The target was the bacterial addiction module toxin RelE.

Target sequence: MRIVNRQITDQAKRKYTDCKKSINCWITECEKVIWNTTQDIKNKYRTASFLHNNIVIFNIKGNTYRLVIKVAYKNKTVYIIWFGTHEDYQKKDWEKADKGATDE

Starting minibinder: SNKEKKEAIRRLFSLLMRILKIIDKYADLVDYSKIDELLYIFHKLLNEATDISDSEEAMENLRKKIDELEKMISDYEKELEEAAAQ

The two are predicted to dock like this:
């Protein structure tokens, strides 16, 4: 997959030095593969969460960090939306916002 | 206030949904560098809103930045609509 908005992961590696290896591993694996469906992601990343609009949430370095992306399957492109700690992820309440978007 | 903070976060997620719709609707026309810029601004403002102080000045500055992001999205939507009509 092509990765867009690498600034977020670059900053995350500088701010959270303990996740640097885990982020680099994710980037390398993502660049090596083409995802055609959500199942391709689920097969490799069993703990990933899937929201509407092809938003995917990964656990990085066990349960410590969250990576939020948009997948554009047609263009074989991943857009990095957000990275932070598990606690910061919960404060933003991504799942509630996703439910609100679908109730329109 | 806590109400204003929650409203700002909700508004930011609404703007995110508009960015994601641009990606899906105009897949063959989007400029990746433009999407990168919009998503990076969204990311910064979401973090700012989450940790914002109770200051009326800070909240007003945040609202102005969200207004700017919304205008950028609206202008890009219009640009893409015009490009798709050609």
């Amino acid at each position: 997959m092509r990765i867009v908005n690498r600034q977020i992961t670059d900053q995350a590696k500088r701010k959270y030095t303990d996740c640097k290896k885990s982020i680099n591993c994710w980037i390398t694996e993502c660049e090596k593969v083409i995802w055609n469906t959500t199942q391709d992601i689920k097969n490799k990343y069993r703990t990933a969460s899937f929201l509407h609009n092809n938003i995917v949430i990964f656990n990085i370095k066990g349960n410590t960090y969250r990576l939020v992306i948009k997948v554009a399957y047609k263009n074989k492109t991943v857009y990095i939306i957000w990275f932070g700690t598990h606690e910061d992820y919960q404060k933003k309440d991504w799942e509630k916002a996703d439910k609100g978007a679908t109730d329109e | 206030s806590n109400k204003e903070k929650k409203e700002a976060i909700r508004r930011l997620f609404s703007l995110l949904m508009r960015i994601l719709k641009i990606i899906d609707k105009y897949a063959d026309l989007v400029d990746y560098s433009k999407i990168d810029e919009l998503l990076y601004i969204f990311h910064k403002l979401l973090n700012e809103a989450t940790d914002i102080s109770d200051s009326e000045e800070a909240m007003e500055n945040l609202r102005k930045k969200i207004d700017e992001l919304e205008k950028m999205i609206s202008d890009y939507e219009k640009e893409l609509e015009e490009a798709a009509a050609q």

All structures and binding effects described here were computed, and none was measured.

## Variant 1: Y32F

The substitution Y32F, in the binder's second helix, was predicted to be tolerated. Tyr32 had packed against the target's Arg2, Val4 and Tyr79 and hydrogen-bonded to Arg2. Phenylalanine kept the packing without that bond, suggesting that the hydroxyl contributed little. The starting design remained the incumbent.

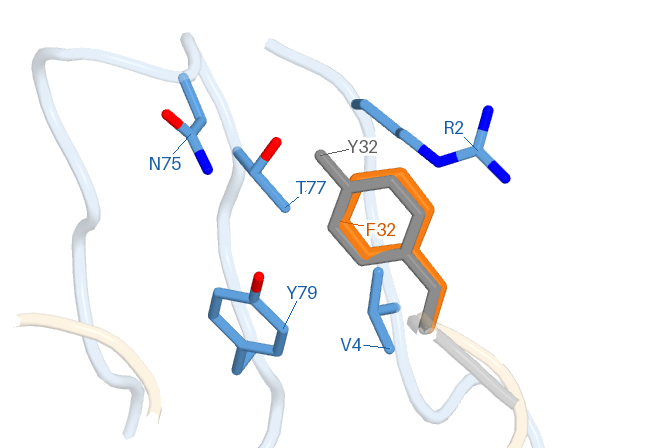
Y32F near target Arg2, Val4 and Tyr79, with the old side chain gray, the new one orange and target residues blue. Here and below, any dashes link polar atoms that lie close in one sampled model; some don't hold up in repeat predictions, and the text doesn't count them.

## Variant 2: L46Q

With L46Q, also in the second helix, predicted affinity decreased sharply. Leu46 had rested against the target's Lys92 and Trp94, whereas glutamine touched only Lys92, and several contacts shifted elsewhere. A polar amide was probably a poor replacement for a hydrocarbon side chain beside the tryptophan ring. The incumbent kept its leucine.

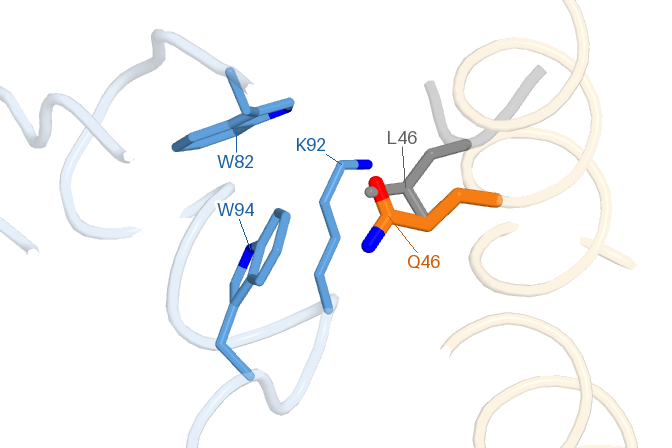
L46Q beside target Trp82, Lys92 and Trp94.

## Variant 3: Y40H and D51L

Together, Y40H and D51L in the second helix ranked far worse and were discarded. The binder's Tyr40 had packed against target Gln7 and Gln11, hydrogen-bonding to the latter. The smaller histidine packed and bonded with Gln7 alone. Asp51 had only grazed target Lys91, and leucine found no lasting partner. Losing Gln11 may have mattered, but the two effects could not be separated.

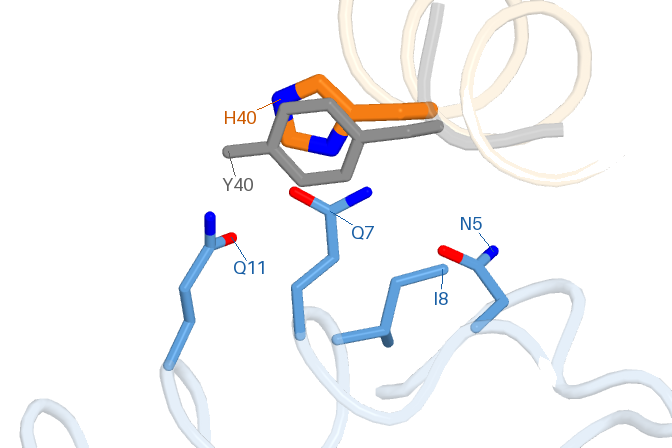
Y40H among target Asn5, Gln7, Ile8 and Gln11.

## Variant 4: L20Y and D51N

The pair L20Y and D51N was far inferior by the score, so the incumbent stood. Leu20, in the binder's first helix, had nestled against target Ile55 and Lys70, while Asp51 was peripheral. The variant could not be placed reliably on the target, leaving its contacts unknown. Crowding by the bulky tyrosine was one possible cause.

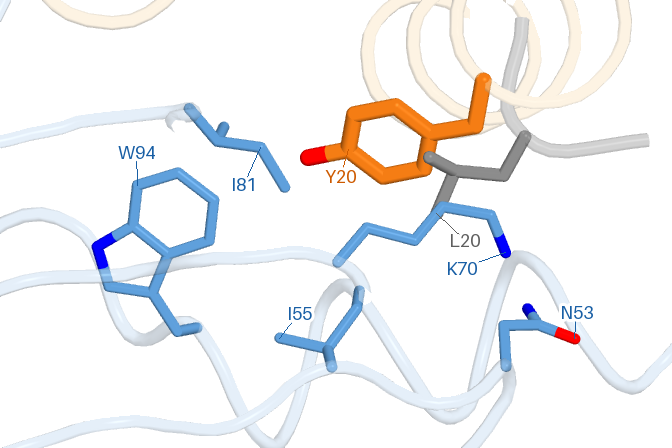
L20Y near target Ile55, Lys70 and Ile81.

## Variant 5: V30T

V30T, in the loop between the binder's first two helices, left predicted affinity about the same and was not adopted. Val30 had brushed target Tyr79, and the similarly shaped but more polar threonine made no persistent contact. There was apparently little to lose at this edge of the interface.

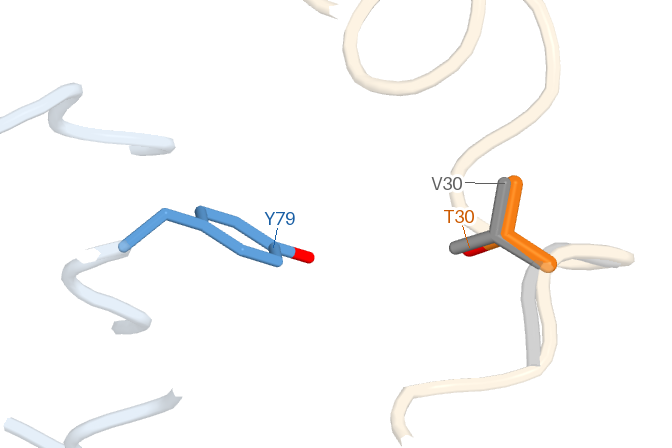
V30T next to target Tyr79.

## Variant 6: A27Q

In the same loop, A27Q ranked level with the incumbent, which was retained. Both alanine and glutamine hydrogen-bonded to target Asn75 through the backbone. Such a bond needs no particular side chain, which may explain the indifference.

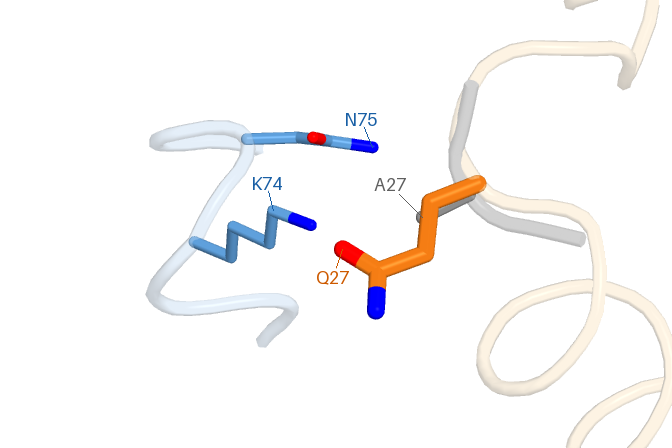
A27Q beside target Lys74 and Asn75.

## Variant 7: L16A

The first-helix substitution L16A was predicted to be severely damaging. Leu16 had packed against target Ile81, which alanine was too short to reach. The binder's Leu20 picked up contact with Ile81, but evidently did not compensate. The truncation probably left a gap in the hydrophobic interface, and the incumbent kept Leu16.

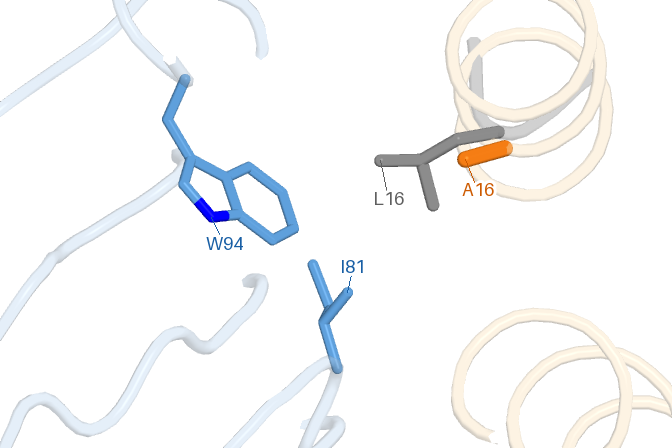
L16A facing target Ile81 and Trp94.

## Variant 8: Y40E and N47Q

Predicted affinity fell steeply when Y40E was combined with N47Q. Glu40 preserved the packing on target Gln7 and the hydrogen bond to Gln11, but no longer packed against Gln11. Farther along the second helix, Asn47 had hydrogen-bonded to target Trp82 and Lys92, and glutamine, one methylene longer, held neither. The binder's Phe42, Leu46 and Thr50 also lost some packing. Either substitution could have been responsible, and neither was kept.

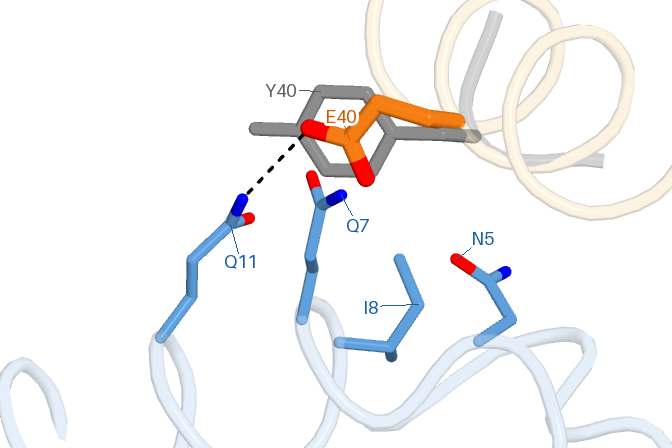
Y40E among target Asn5, Gln7, Ile8 and Gln11.

## Variant 9: Y40F

On its own, Y40F was predicted to be tolerated, though it did not displace the incumbent. Phenylalanine gave up tyrosine's contacts with target Gln11, including the hydrogen bond, and packed against Gln7 and Ile8. The Gln11 bond therefore seemed dispensable, at least when a large aromatic ring remained to cover this target helix.

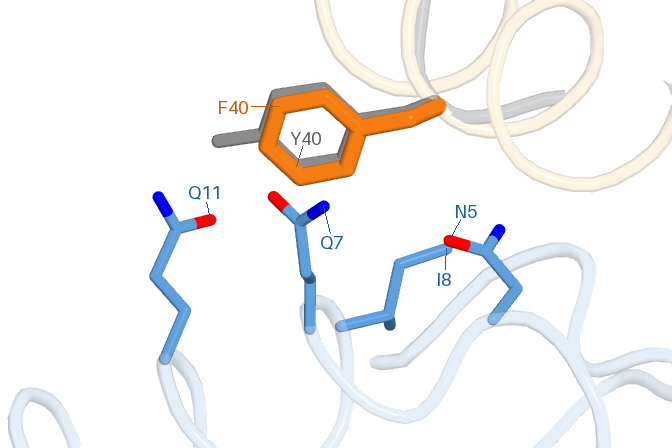
Y40F with target Asn5, Gln7, Ile8 and Gln11.

## Variant 10: A27L

A27L made no appreciable difference to the ranking. Leucine packed against target Lys74 and Asn75, while the backbone hydrogen bond seen with alanine disappeared. The exchange may have been roughly even, or this loop position may simply have counted for little. Ala27 stayed in the incumbent.

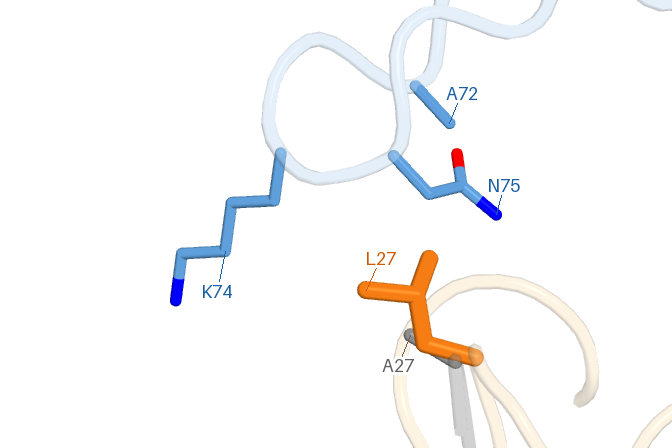
A27L near target Ala72, Lys74 and Asn75.

## Variant 11: F13Y and Y40H

The variant carrying F13Y and Y40H ranked far worse and was dropped. In the binder's first helix, Phe13 had packed against target Trp94 and Ala97. Tyrosine kept Trp94, lost Ala97 and hydrogen-bonded to target Lys92, while the binder's Asn47 and Thr50 each lost an interaction with that lysine. His40 again engaged only target Gln7. Its presence in another poor variant cast suspicion on histidine, although it was never tested alone.

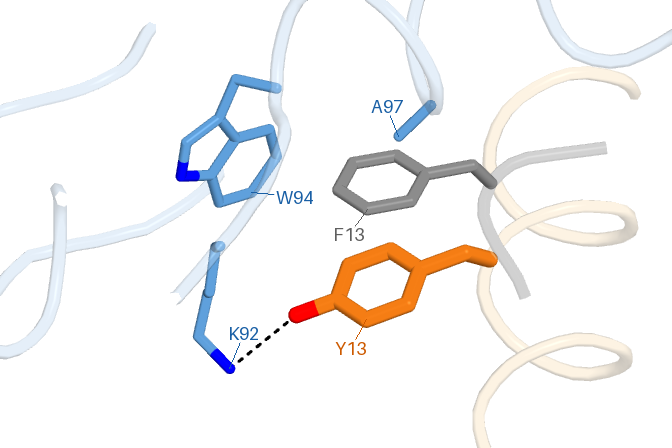
F13Y beside target Lys92, Trp94 and Ala97.

## Variant 12: Y32D

With Y32D, predicted affinity increased, and this variant became the incumbent. Aspartate replaced tyrosine's hydrogen bond to target Arg2 with a salt bridge, still touched Val4, and hydrogen-bonded to target Tyr79 instead of packing against it. Since neutral tyrosine and phenylalanine had ranked alike, the gain plausibly came from pairing a negative charge with the positive arginine.

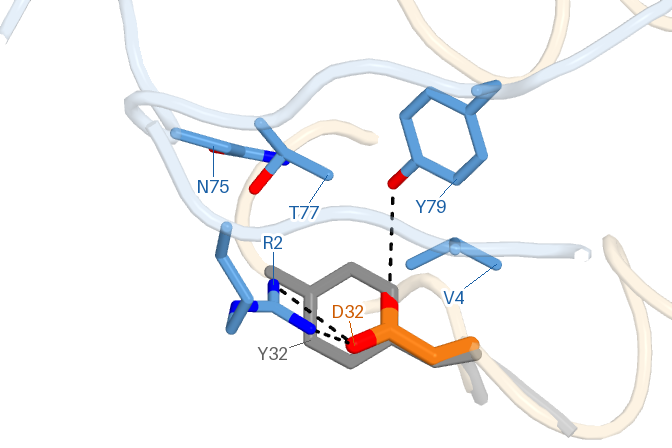
Y32D near target Arg2, Val4 and Tyr79.

## Variant 13: Y40S and T50K

Added to the Asp32 incumbent, Y40S and T50K were inferior by the score and were not carried forward. The small Ser40 hydrogen-bonded to target Asn5 but lost tyrosine's packing on Gln7. Thr50, in the second helix, had packed against target Lys91 and hydrogen-bonded to Lys92, whereas Lys50 bonded to the backbone of target Asp88. The binder's Leu46 also lost its packing, and Asn47 its bond to target Trp82. Removing the ring and placing a positive charge near two lysines could each have contributed.

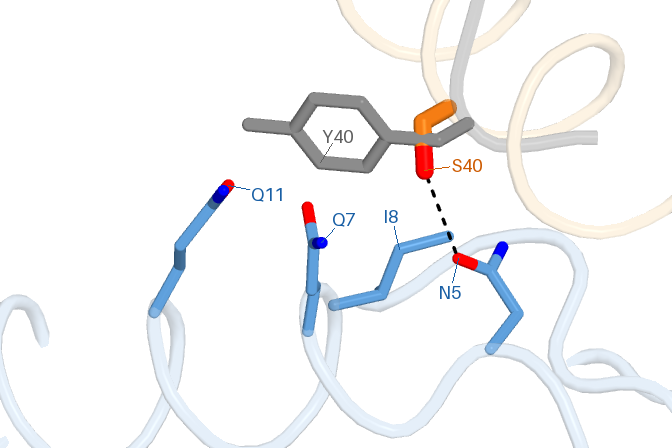
Y40S among target Asn5, Gln7, Ile8 and Gln11.

## Variant 14: D24E and N47Y

The combination of D24E and N47Y was predicted to be highly damaging, leaving the incumbent unchanged. In the first helix, Glu24 maintained aspartate's salt bridge to target Lys70 and added packing against it. Tyr47 forfeited asparagine's hydrogen bonds to target Trp82 and Lys92, making only glancing contact with Lys15 and Lys92. The contacts pointed to position 47 as the likelier cause, without proving it.

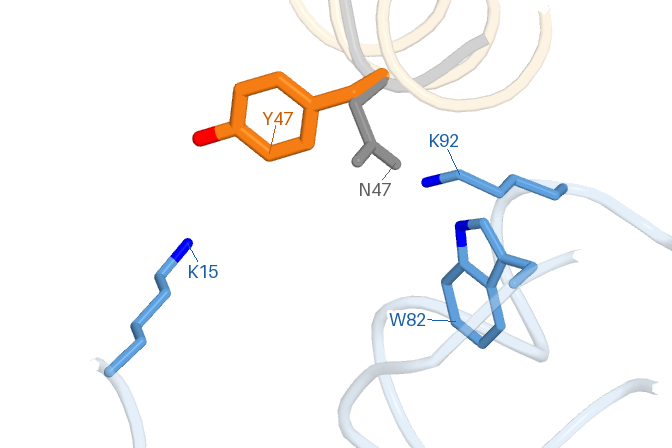
N47Y near target Lys15, Trp82 and Lys92.

## Variant 15: D36E and H43Y

D36E and H43Y, both in the second helix, together ranked better and entered the incumbent alongside Asp32. Asp36 had packed against target Asn5. The longer glutamate also reached Val4 and hydrogen-bonded to the Asn5 backbone. Tyr43 packed against target Ile8 and Trp82 as histidine had, perhaps covering these hydrophobic residues more fully. Neither substitution could be credited individually.

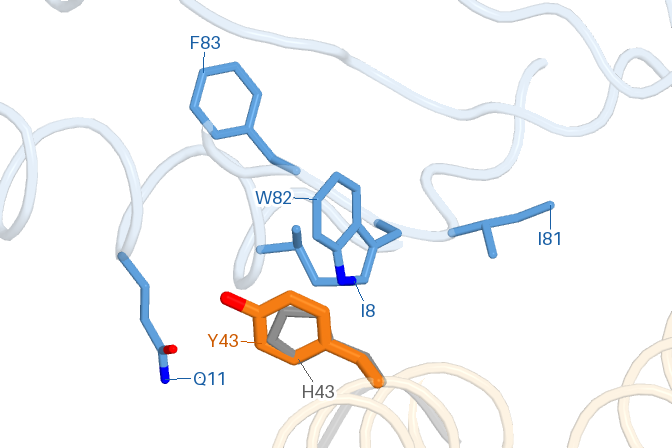
H43Y beside target Ile8, Ile81 and Trp82.

## Variant 16: D32Y and E36D

Restoring two starting residues through D32Y and E36D, with Tyr43 still present, decreased predicted affinity. Tyr32 regained its packing on target Arg2 and Tyr79, but an ordinary hydrogen bond replaced the salt bridge to Arg2. Asp36 bonded to target Gln7, giving up glutamate's contacts with Val4 and the Asn5 backbone. The result agreed with the earlier benefit of Asp32, but left the separate value of Glu36 unresolved. The incumbent held.

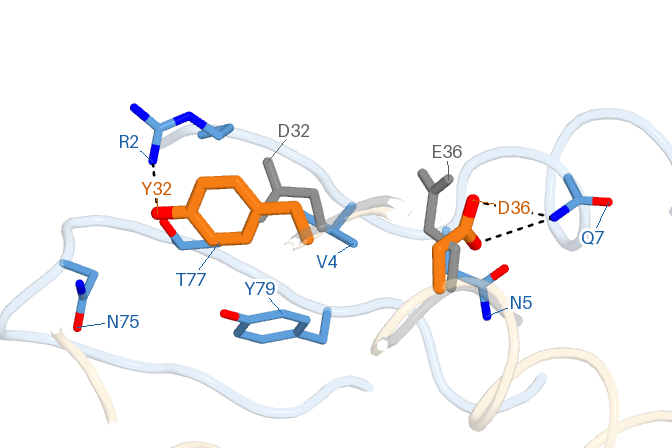
D32Y and E36D near target Arg2, Val4, Asn5, Gln7 and Tyr79.

## The final design and the target's preferences

The best design was variant 15, carrying Y32D, D36E and H43Y. It ranked far better than the start, and its interface was predicted with confidence.

Final sequence: SNKEKKEAIRRLFSLLMRILKIIDKYADLVDDSKIEELLYIFYKLLNEATDISDSEEAMENLRKKIDELEKMISDYEKELEEAAAQ

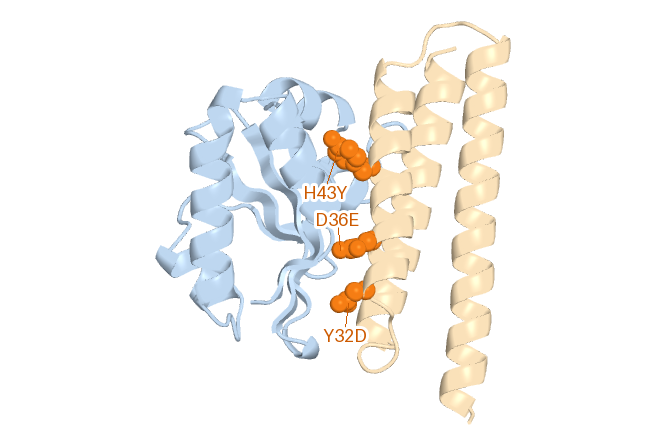
The final complex, with the target pale blue, the binder pale orange and side chains differing from the start as orange spheres.

The predictions favored a hydrophobic center with well-matched polar groups around it. The binder's Phe13, Leu16, Leu20, Ile23, Ile35, Leu39, Phe42 and Leu46 covered a target surface that included Ile55, Tyr79, Ile81 and Trp94. Single substitutions supported leucine most directly at binder positions 16 and 46, where shortening the former or making the latter polar was very costly.

Around that center, the predictions favored aspartate at binder position 32 opposite target Arg2, and glutamate at 36 together with tyrosine at 43, facing target Val4, Asn5, Ile8 and Trp82. The binder's Asp24 supplied another salt bridge, to target Lys70. Binder position 40 accepted tyrosine or phenylalanine, while the compact Asn47 and Thr50 provided hydrogen bonds to target Lys92, with Asn47 also bonding to Trp82. Binder loop positions 27 and 30 tolerated the changes tried.

On the weaker evidence of paired substitutions, the predictions argued against tyrosine at binder positions 13 and 20, smaller polar residues at 40, and longer side chains at 47 and 50.